Variants of a minibinder against a helix-turn-helix DNA binding domain protein

The target is a helix-turn-helix DNA binding domain protein with the sequence: MASKNVVAQNANALITLYIQCFTEKYSRKPNINRYRVKWGFQDMVEDLGYQRCREVVEYYFKTGRQGHQIEFLLMNYEKISEVYEEKQEDERKRAELRKQTEERVKELESKSDG

The starting minibinder has the sequence: SNPADRPLEAELMGRLDALSERMDDVMDEPDITEKERMFAAAFAEAQVLRRMFEDGGLKNADFRRDVRDFHDFMMEFRVPMRAERRAHDQ

Co-folded model of the target and the binder:
Amino acid sequence: MASKNVVAQNANALITLYIQCFTEKYSRKPNINRYRVKWGFQDMVEDLGYQRCREVVEYYFKTGRQGHQIEFLLMNYEKISEVYEEKQEDERKRAELRKQTEERVKELESKSDG
Amino acid sequence: SNPADRPLEAELMGRLDALSERMDDVMDEPDITEKERMFAAAFAEAQVLRRMFEDGGLKNADFRRDVRDFHDFMMEFRVPMRAERRAHDQ
Repeated sequence: MASKNVVAQNANALITLYIQCFTEKYSRKPNINRYRVKWGFQDMVEDLGYQRCREVVEYYFKTGRQGHQIEFLLMNYEKISEVYEEKQEDERKRAELRKQTEERVKELESKSDG
Repeated sequence: SNPADRPLEAELMGRLDALSERMDDVMDEPDITEKERMFAAAFAEAQVLRRMFEDGGLKNADFRRDVRDFHDFMMEFRVPMRAERRAHDQ
């Protein structure tokens, strides 16, 4: 279990990440109160772990959610994390299938030549 | 920022961080009478920090926003705390 200081530091880092992502996407700073949202990010860190939280925040800005509101992220981060994980698993399965297909083609070409 | 401001700024930033952590304890306090006492103490400290920032003429815009946002958060916190008091007294 992370110490209270570490969770608070991680929550502050996530707030900074959210502001960076929002500013990059919308060319303006979000209108948020960091002290109101801090506890939501602390919950995220405790539930998902810091590294997964960073991935979820970044993934959130790749979704089609209009406005990318902080409240939606904080209310739905578990669902967003689940969708992110499903996407990662699908990509891994597709990559493995492509690798298997490439190996089969290489084997067939090798037999043809030989 | 102005080098002469750095010791005061660092002190105030540290105290605001500590106060934010104290509010975690206030939120978790199950006894409404004790919660109200803890809140009153934290609110008084927040007012001291805001005054010291203003009187010190500090120019850090990000910290000015933090002080204002913390004040706003505390004013908003009163709403559910008052509701908790009302429920307790019924």

All structures and binding outcomes described here are computed rather than measured.

The first candidate carries Arg65Lys in helix 3 of the binder, where the arginine donates a hydrogen bond to the backbone of target Ile32. The predicted effect is a tighter hold on the target, and this candidate becomes the parent sequence. Lys65 keeps the hydrogen bond, and binder Asp62 gains a salt bridge with target Lys29. The less bulky lysine may let this stretch of helix settle better against the target's loop.

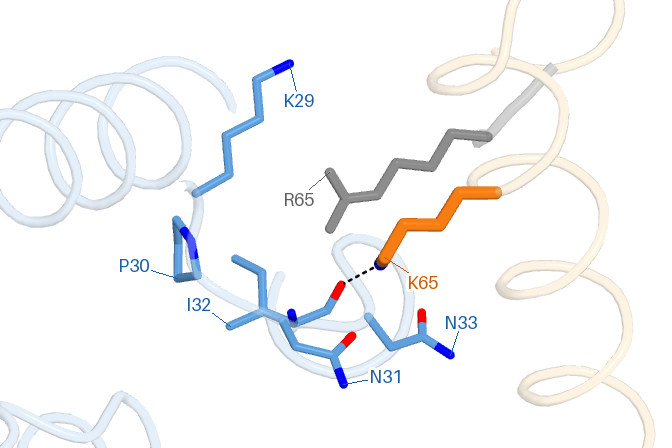
Arg65Lys, with the old side chain in gray, the new one in orange and target residues Lys29 through Asn33 in blue. Here and below, any dashes link polar atoms that lie close in one sampled model; the text follows the consensus of the predictions, so the two can differ.

Phe70Met replaces a helix 3 ring that rests against target Tyr35. This candidate is predicted to bind much like the parent sequence, which stays as it is. Met70 also lies against Tyr35, suggesting that a flexible hydrophobic chain can stand in for the ring.

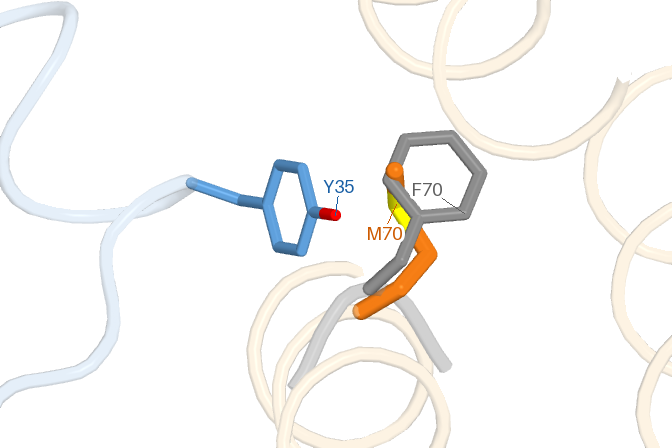
Phe70Met beside target Tyr35.

Asp66Tyr, also in helix 3, replaces a residue that forms a salt bridge with target Arg34 and touches Tyr35. Predicted binding suffers, and Asp66 is retained. The new tyrosine leans on Arg34 but loses both the charge pairing and the Tyr35 contact, which is probably a poor exchange.

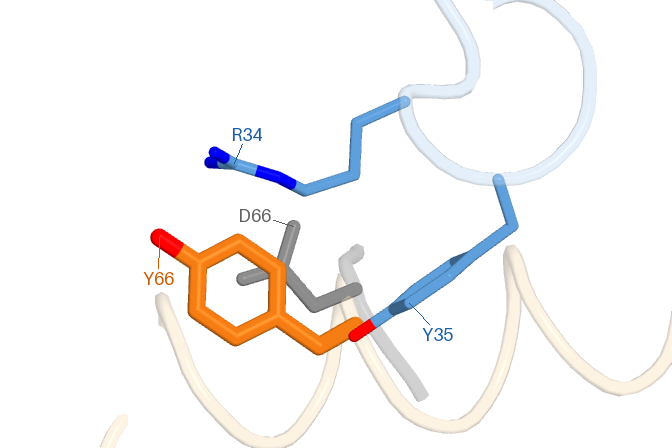
Asp66Tyr with target Arg34 and Tyr35.

In helix 1, Glu21Asn changes a residue that only grazes target Asn5 and Lys38. The swap leaves modelled binding about as it was and is not adopted. Asn21 forms a hydrogen bond to Lys38, but removing a negative charge near that lysine may offset the gain.

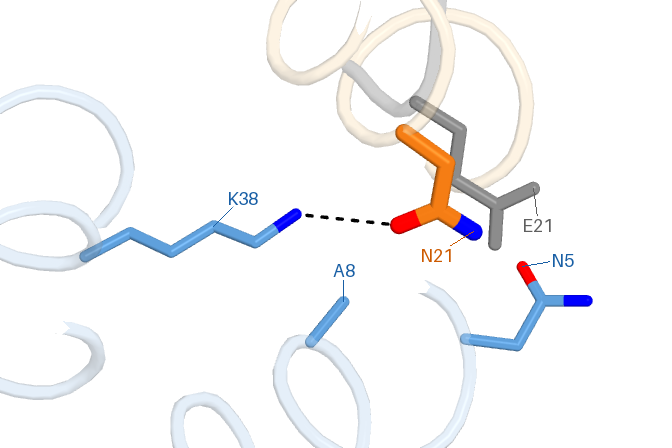
Glu21Asn with target Asn5, Ala8 and Lys38.

The next change is Asp69Gln in helix 3, where the aspartate sits against target Asn33 and Tyr35 and shares a backbone hydrogen bond with Asn33. The predicted hold is far looser, and the swap is dropped. No reliable bound structure emerges, so the new contacts are unknown. The site may need the short reach of aspartate, its charge, or both.

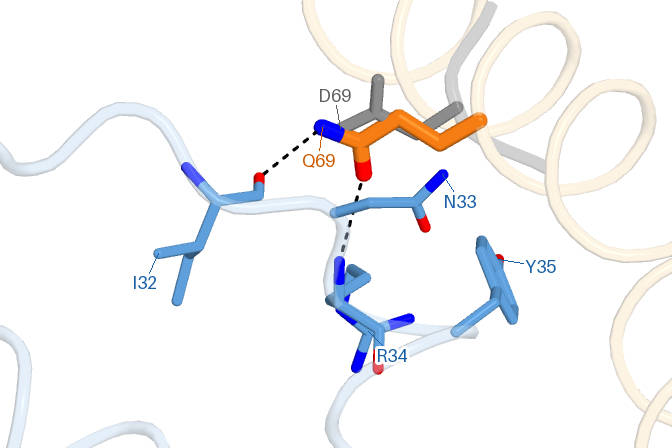
Asp69Gln with target Ile32, Asn33, Arg34 and Tyr35.

Asp62Asn and Phe70Trp are made together in helix 3. In the parent sequence, Asp62 pairs with target Lys29 and Phe70 contacts target Tyr35. This candidate is expected to bind far more loosely, and neither swap is kept. Its placement on the target is uncertain. Asparagine cannot form the salt bridge and tryptophan may crowd Tyr35, but the two effects cannot be separated.

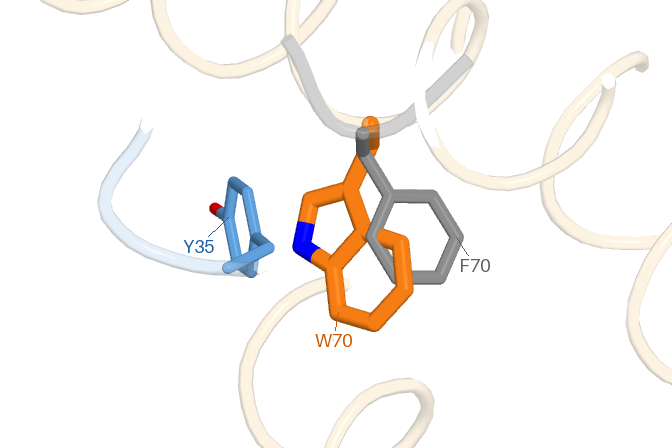
Phe70Trp beside target Tyr35, with the candidate laid onto the parent's pose.

Another candidate combines Glu21Asn with Phe73Met. Glu21 makes only glancing contact with target Asn5 and Lys38, while Phe73 in helix 3 lies against target Tyr35 and Trp39. Computed binding is essentially unaffected, and the parent sequence stands. Asn21 again bonds to Lys38, and Met73 reaches both target rings. Since Glu21Asn alone is also neutral on this parent, methionine appears to be an adequate hydrophobic substitute at position 73.

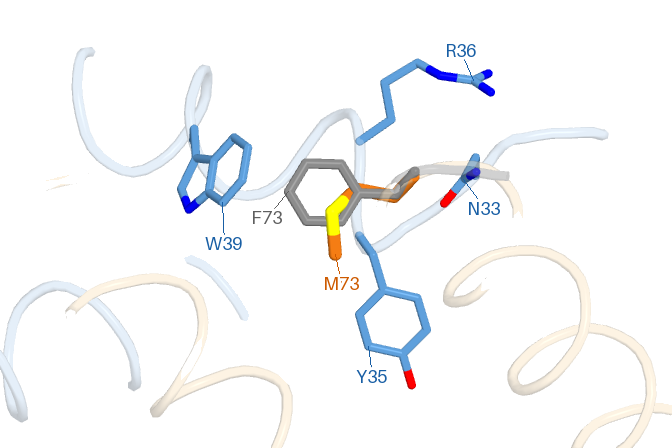
Phe73Met with target Asn33, Tyr35, Arg36 and Trp39.

Asp28Pro and Phe73His alter, respectively, a helix 1 residue that forms a salt bridge with target Lys4 and the ring that meets target Tyr35 and Trp39. The pair greatly reduces predicted binding and is discarded. The complex cannot be modelled with confidence. Proline removes the charge and can distort a helix, while histidine brings polarity to an aromatic patch, so either swap or both could be responsible.

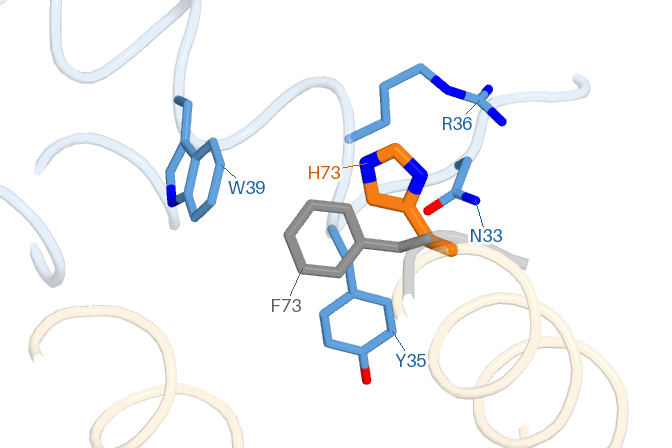
Phe73His near target Asn33, Tyr35, Arg36 and Trp39, with the candidate laid onto the parent's pose.

Lys65Ile changes the binder lysine that hydrogen bonds to the backbone of target Ile32. The modelled hold is looser, so lysine stays. Ile65 makes no lasting contact with the target. Its hydrocarbon side chain has no donor to offer a backbone carbonyl, which likely accounts for the loss.

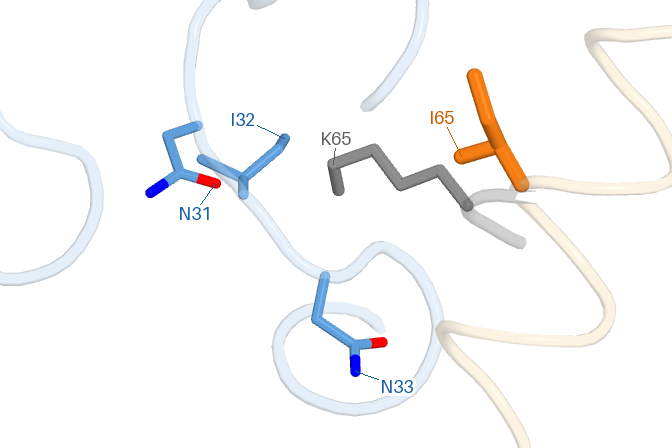
Lys65Ile with target Asn31, Ile32 and Asn33.

Asp69Ile returns to the aspartate seated against target Asn33 and Tyr35. This candidate is predicted to bind much more loosely and is set aside. It yields no dependable binding geometry. Both a polar and a hydrophobic replacement fare badly on this parent, which suggests a specific need for a small, acidic side chain.

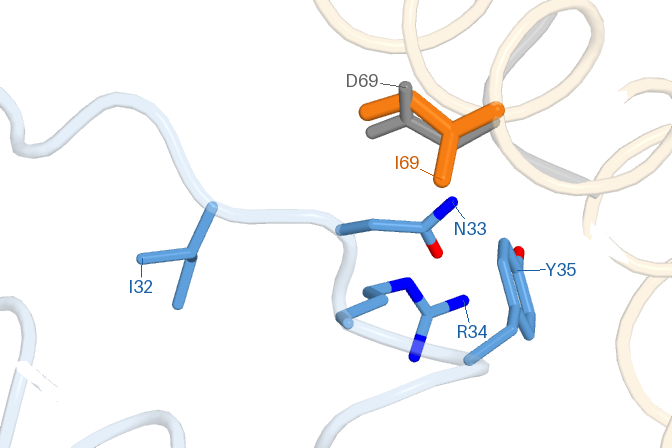
Asp69Ile near target Ile32 through Tyr35, with the candidate laid onto the parent's pose.

Lys65Leu again replaces the lysine that reaches the backbone of target Ile32. Expected binding suffers, and the parent sequence is unchanged. The bound arrangement is too uncertain to assign contacts. Leucine generally suits a helix better than isoleucine, so the decline with both points to the missing donor or charge more than to side chain shape.

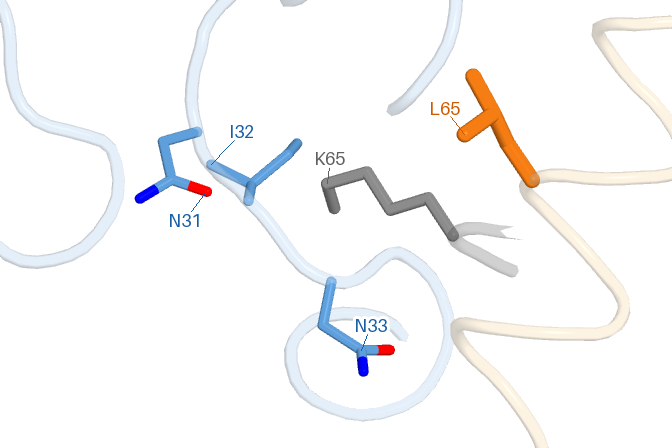
Lys65Leu with target Asn31, Ile32 and Asn33.

In helix 1, Met27Arg replaces a methionine lying against target Trp39. The swap boosts predicted binding and joins Lys65 in the parent sequence. Arg27 keeps the Trp39 contact and adds a hydrogen bond to target Gln42, while binder Ser20 gains a backbone hydrogen bond with target Lys38. Arginine probably suits the site because it can lie along the indole ring and still reach a polar partner with its tip.

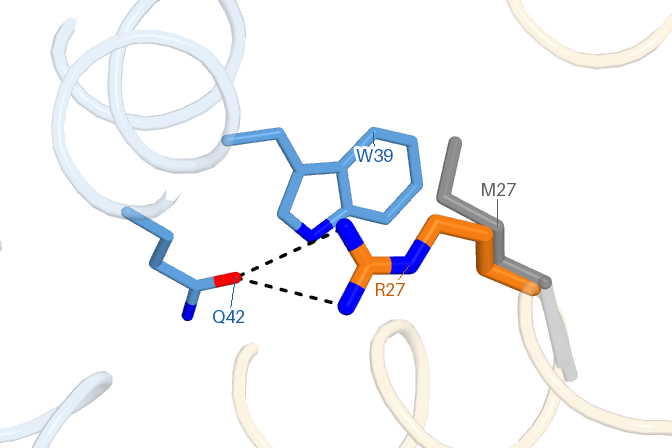
Met27Arg with target Trp39 and Gln42.

Asp69Gln is now tested alongside Arg27, with the aspartate making the same contacts to target Asn33 and Tyr35 as before. The predicted hold is looser, and Asp69 remains. Gln69 preserves those contacts and bonds to the backbone of target Ile32, but binder Lys65 loses its own bond there and Asp62 loses its salt bridge with target Lys29. Binder Arg27 also trades its bond to target Gln42 for a salt bridge with Asp43. The longer glutamine seems to displace Lys65 from the loop, consistent with a preference for aspartate.

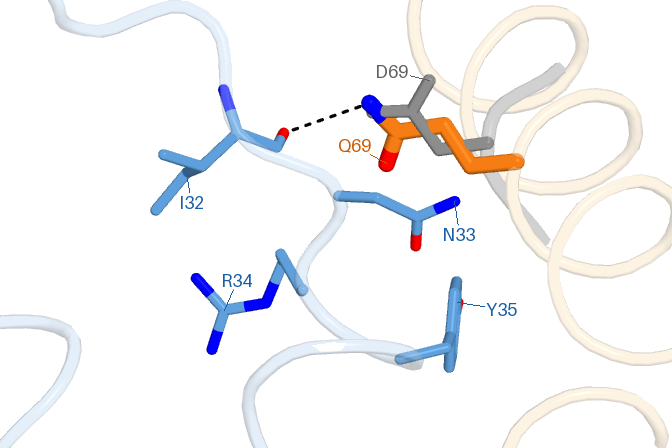
Asp69Gln with target residues Ile32 through Tyr35.

Arg27Gln replaces the arginine that spans target Trp39 and Gln42. This candidate is computed to bind more loosely, so arginine is kept. Gln27 still touches Trp39, but the Gln42 bond disappears, as does the backbone bond between binder Ser20 and target Lys38. Like methionine, glutamine supplies only the packing, which suggests that the reach or charge of arginine matters more than polarity alone.

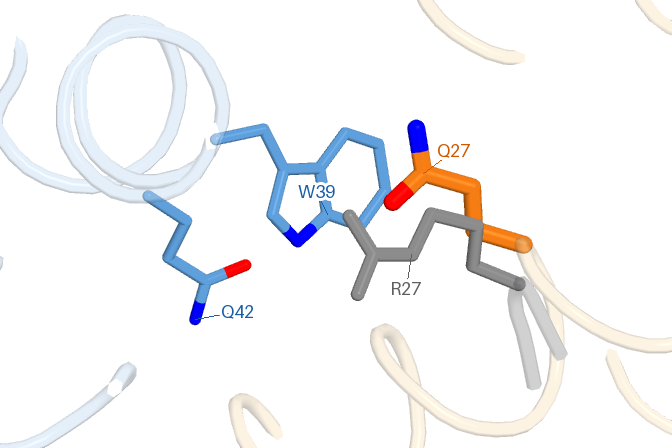
Arg27Gln with target Trp39 and Gln42.

Glu21Asn and Phe70Met are next made together, on a parent where Glu21 brushes target Lys38 and Phe70 rests on target Tyr35. Predicted binding improves, and both swaps enter the parent sequence. Asn21 hydrogen bonds to Lys38 and Met70 stays against Tyr35, although binder Leu16 loses its Tyr35 contact and Ser20 its backbone bond with Lys38. Each swap is neutral alone on the earlier parent with Met27, so neither can take the credit. The gain may depend on their pairing or on Arg27, and the contacts do not explain it.

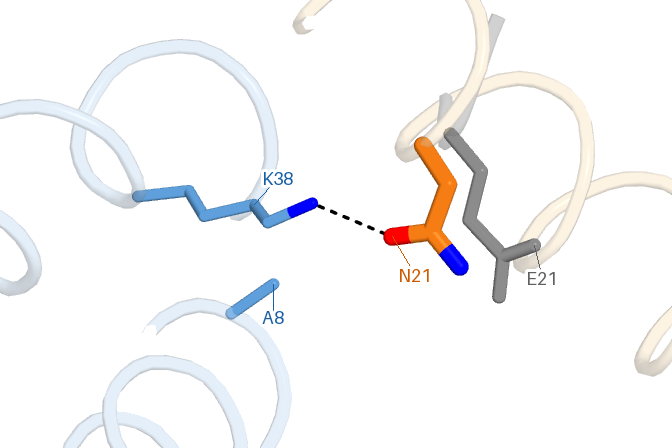
Glu21Asn with target Ala8 and Lys38.

Leu12Ile changes a helix 1 residue that has no persistent contact with the target. The swap leaves predicted binding about where it was and is not carried forward. Ile12 likewise stays off the target, so this conservative exchange probably has little bearing on the interface.

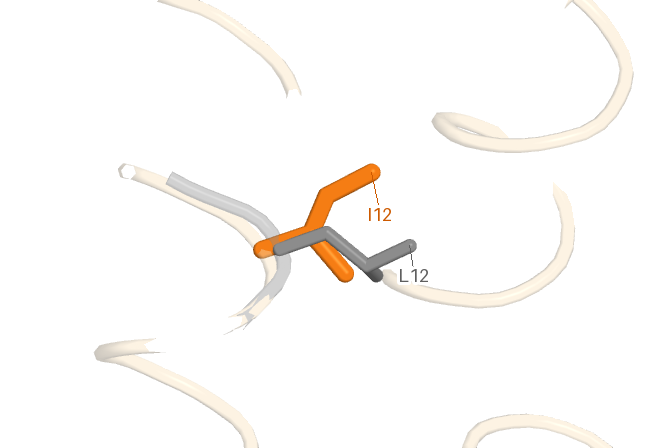
Leu12Ile, with no target residue close enough to be drawn.

The best design overall carries Glu21Asn, Met27Arg, Arg65Lys and Phe70Met. It is predicted to bind far better than the starting minibinder, and its interface is modelled with confidence. Its sequence is: SNPADRPLEAELMGRLDALSNRMDDVRDEPDITEKERMFAAAFAEAQVLRRMFEDGGLKNADFRKDVRDMHDFMMEFRVPMRAERRAHDQ

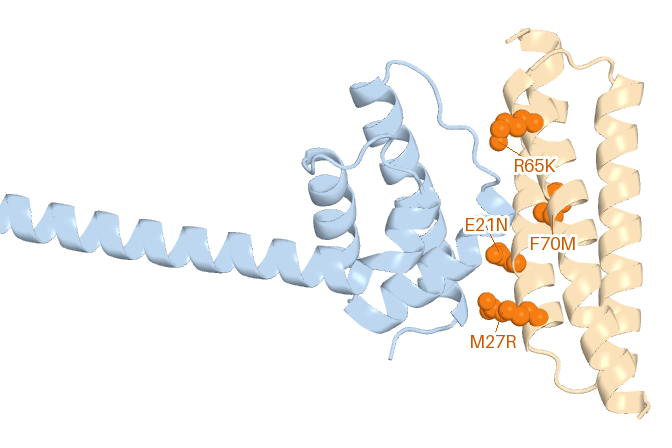
The final complex, with the target in pale blue, the binder in pale orange and the side chains that differ from the start as orange spheres.

The predictions favor a binder that covers target Tyr35 and Trp39 and surrounds them with polar contacts. On helix 3, Met70, Phe73 and Phe77 provide the hydrophobic cover, with either phenylalanine or methionine tolerated at 70 and 73. Toward the target loop from Lys29 to Asn33, the preferences are aspartate at 69 and a hydrogen bond donor at 65, where lysine does better than arginine. Aspartate is also preferred to tyrosine at 66. On helix 1, position 27 favors arginine, which engages both Trp39 and Gln42, and Asn21 offers a hydrogen bond to Lys38. Binder Ser20 also meets Tyr35 and Lys38, and acidic binder residues match the target's basic ones: Asp24 with Lys38, Asp25 and Asp28 with Lys4, Asp62 with Lys29, and Glu76 with Arg36. None of these serine or acid contacts is tested individually.

The predictions disfavor aliphatic residues at 65, glutamine or isoleucine at 69, and shorter, neutral side chains at 27. They also argue against Asp62Asn with Phe70Trp and Asp28Pro with Phe73His, two pairs that each remove a salt bridge partner while altering the cover over the target's aromatic residues.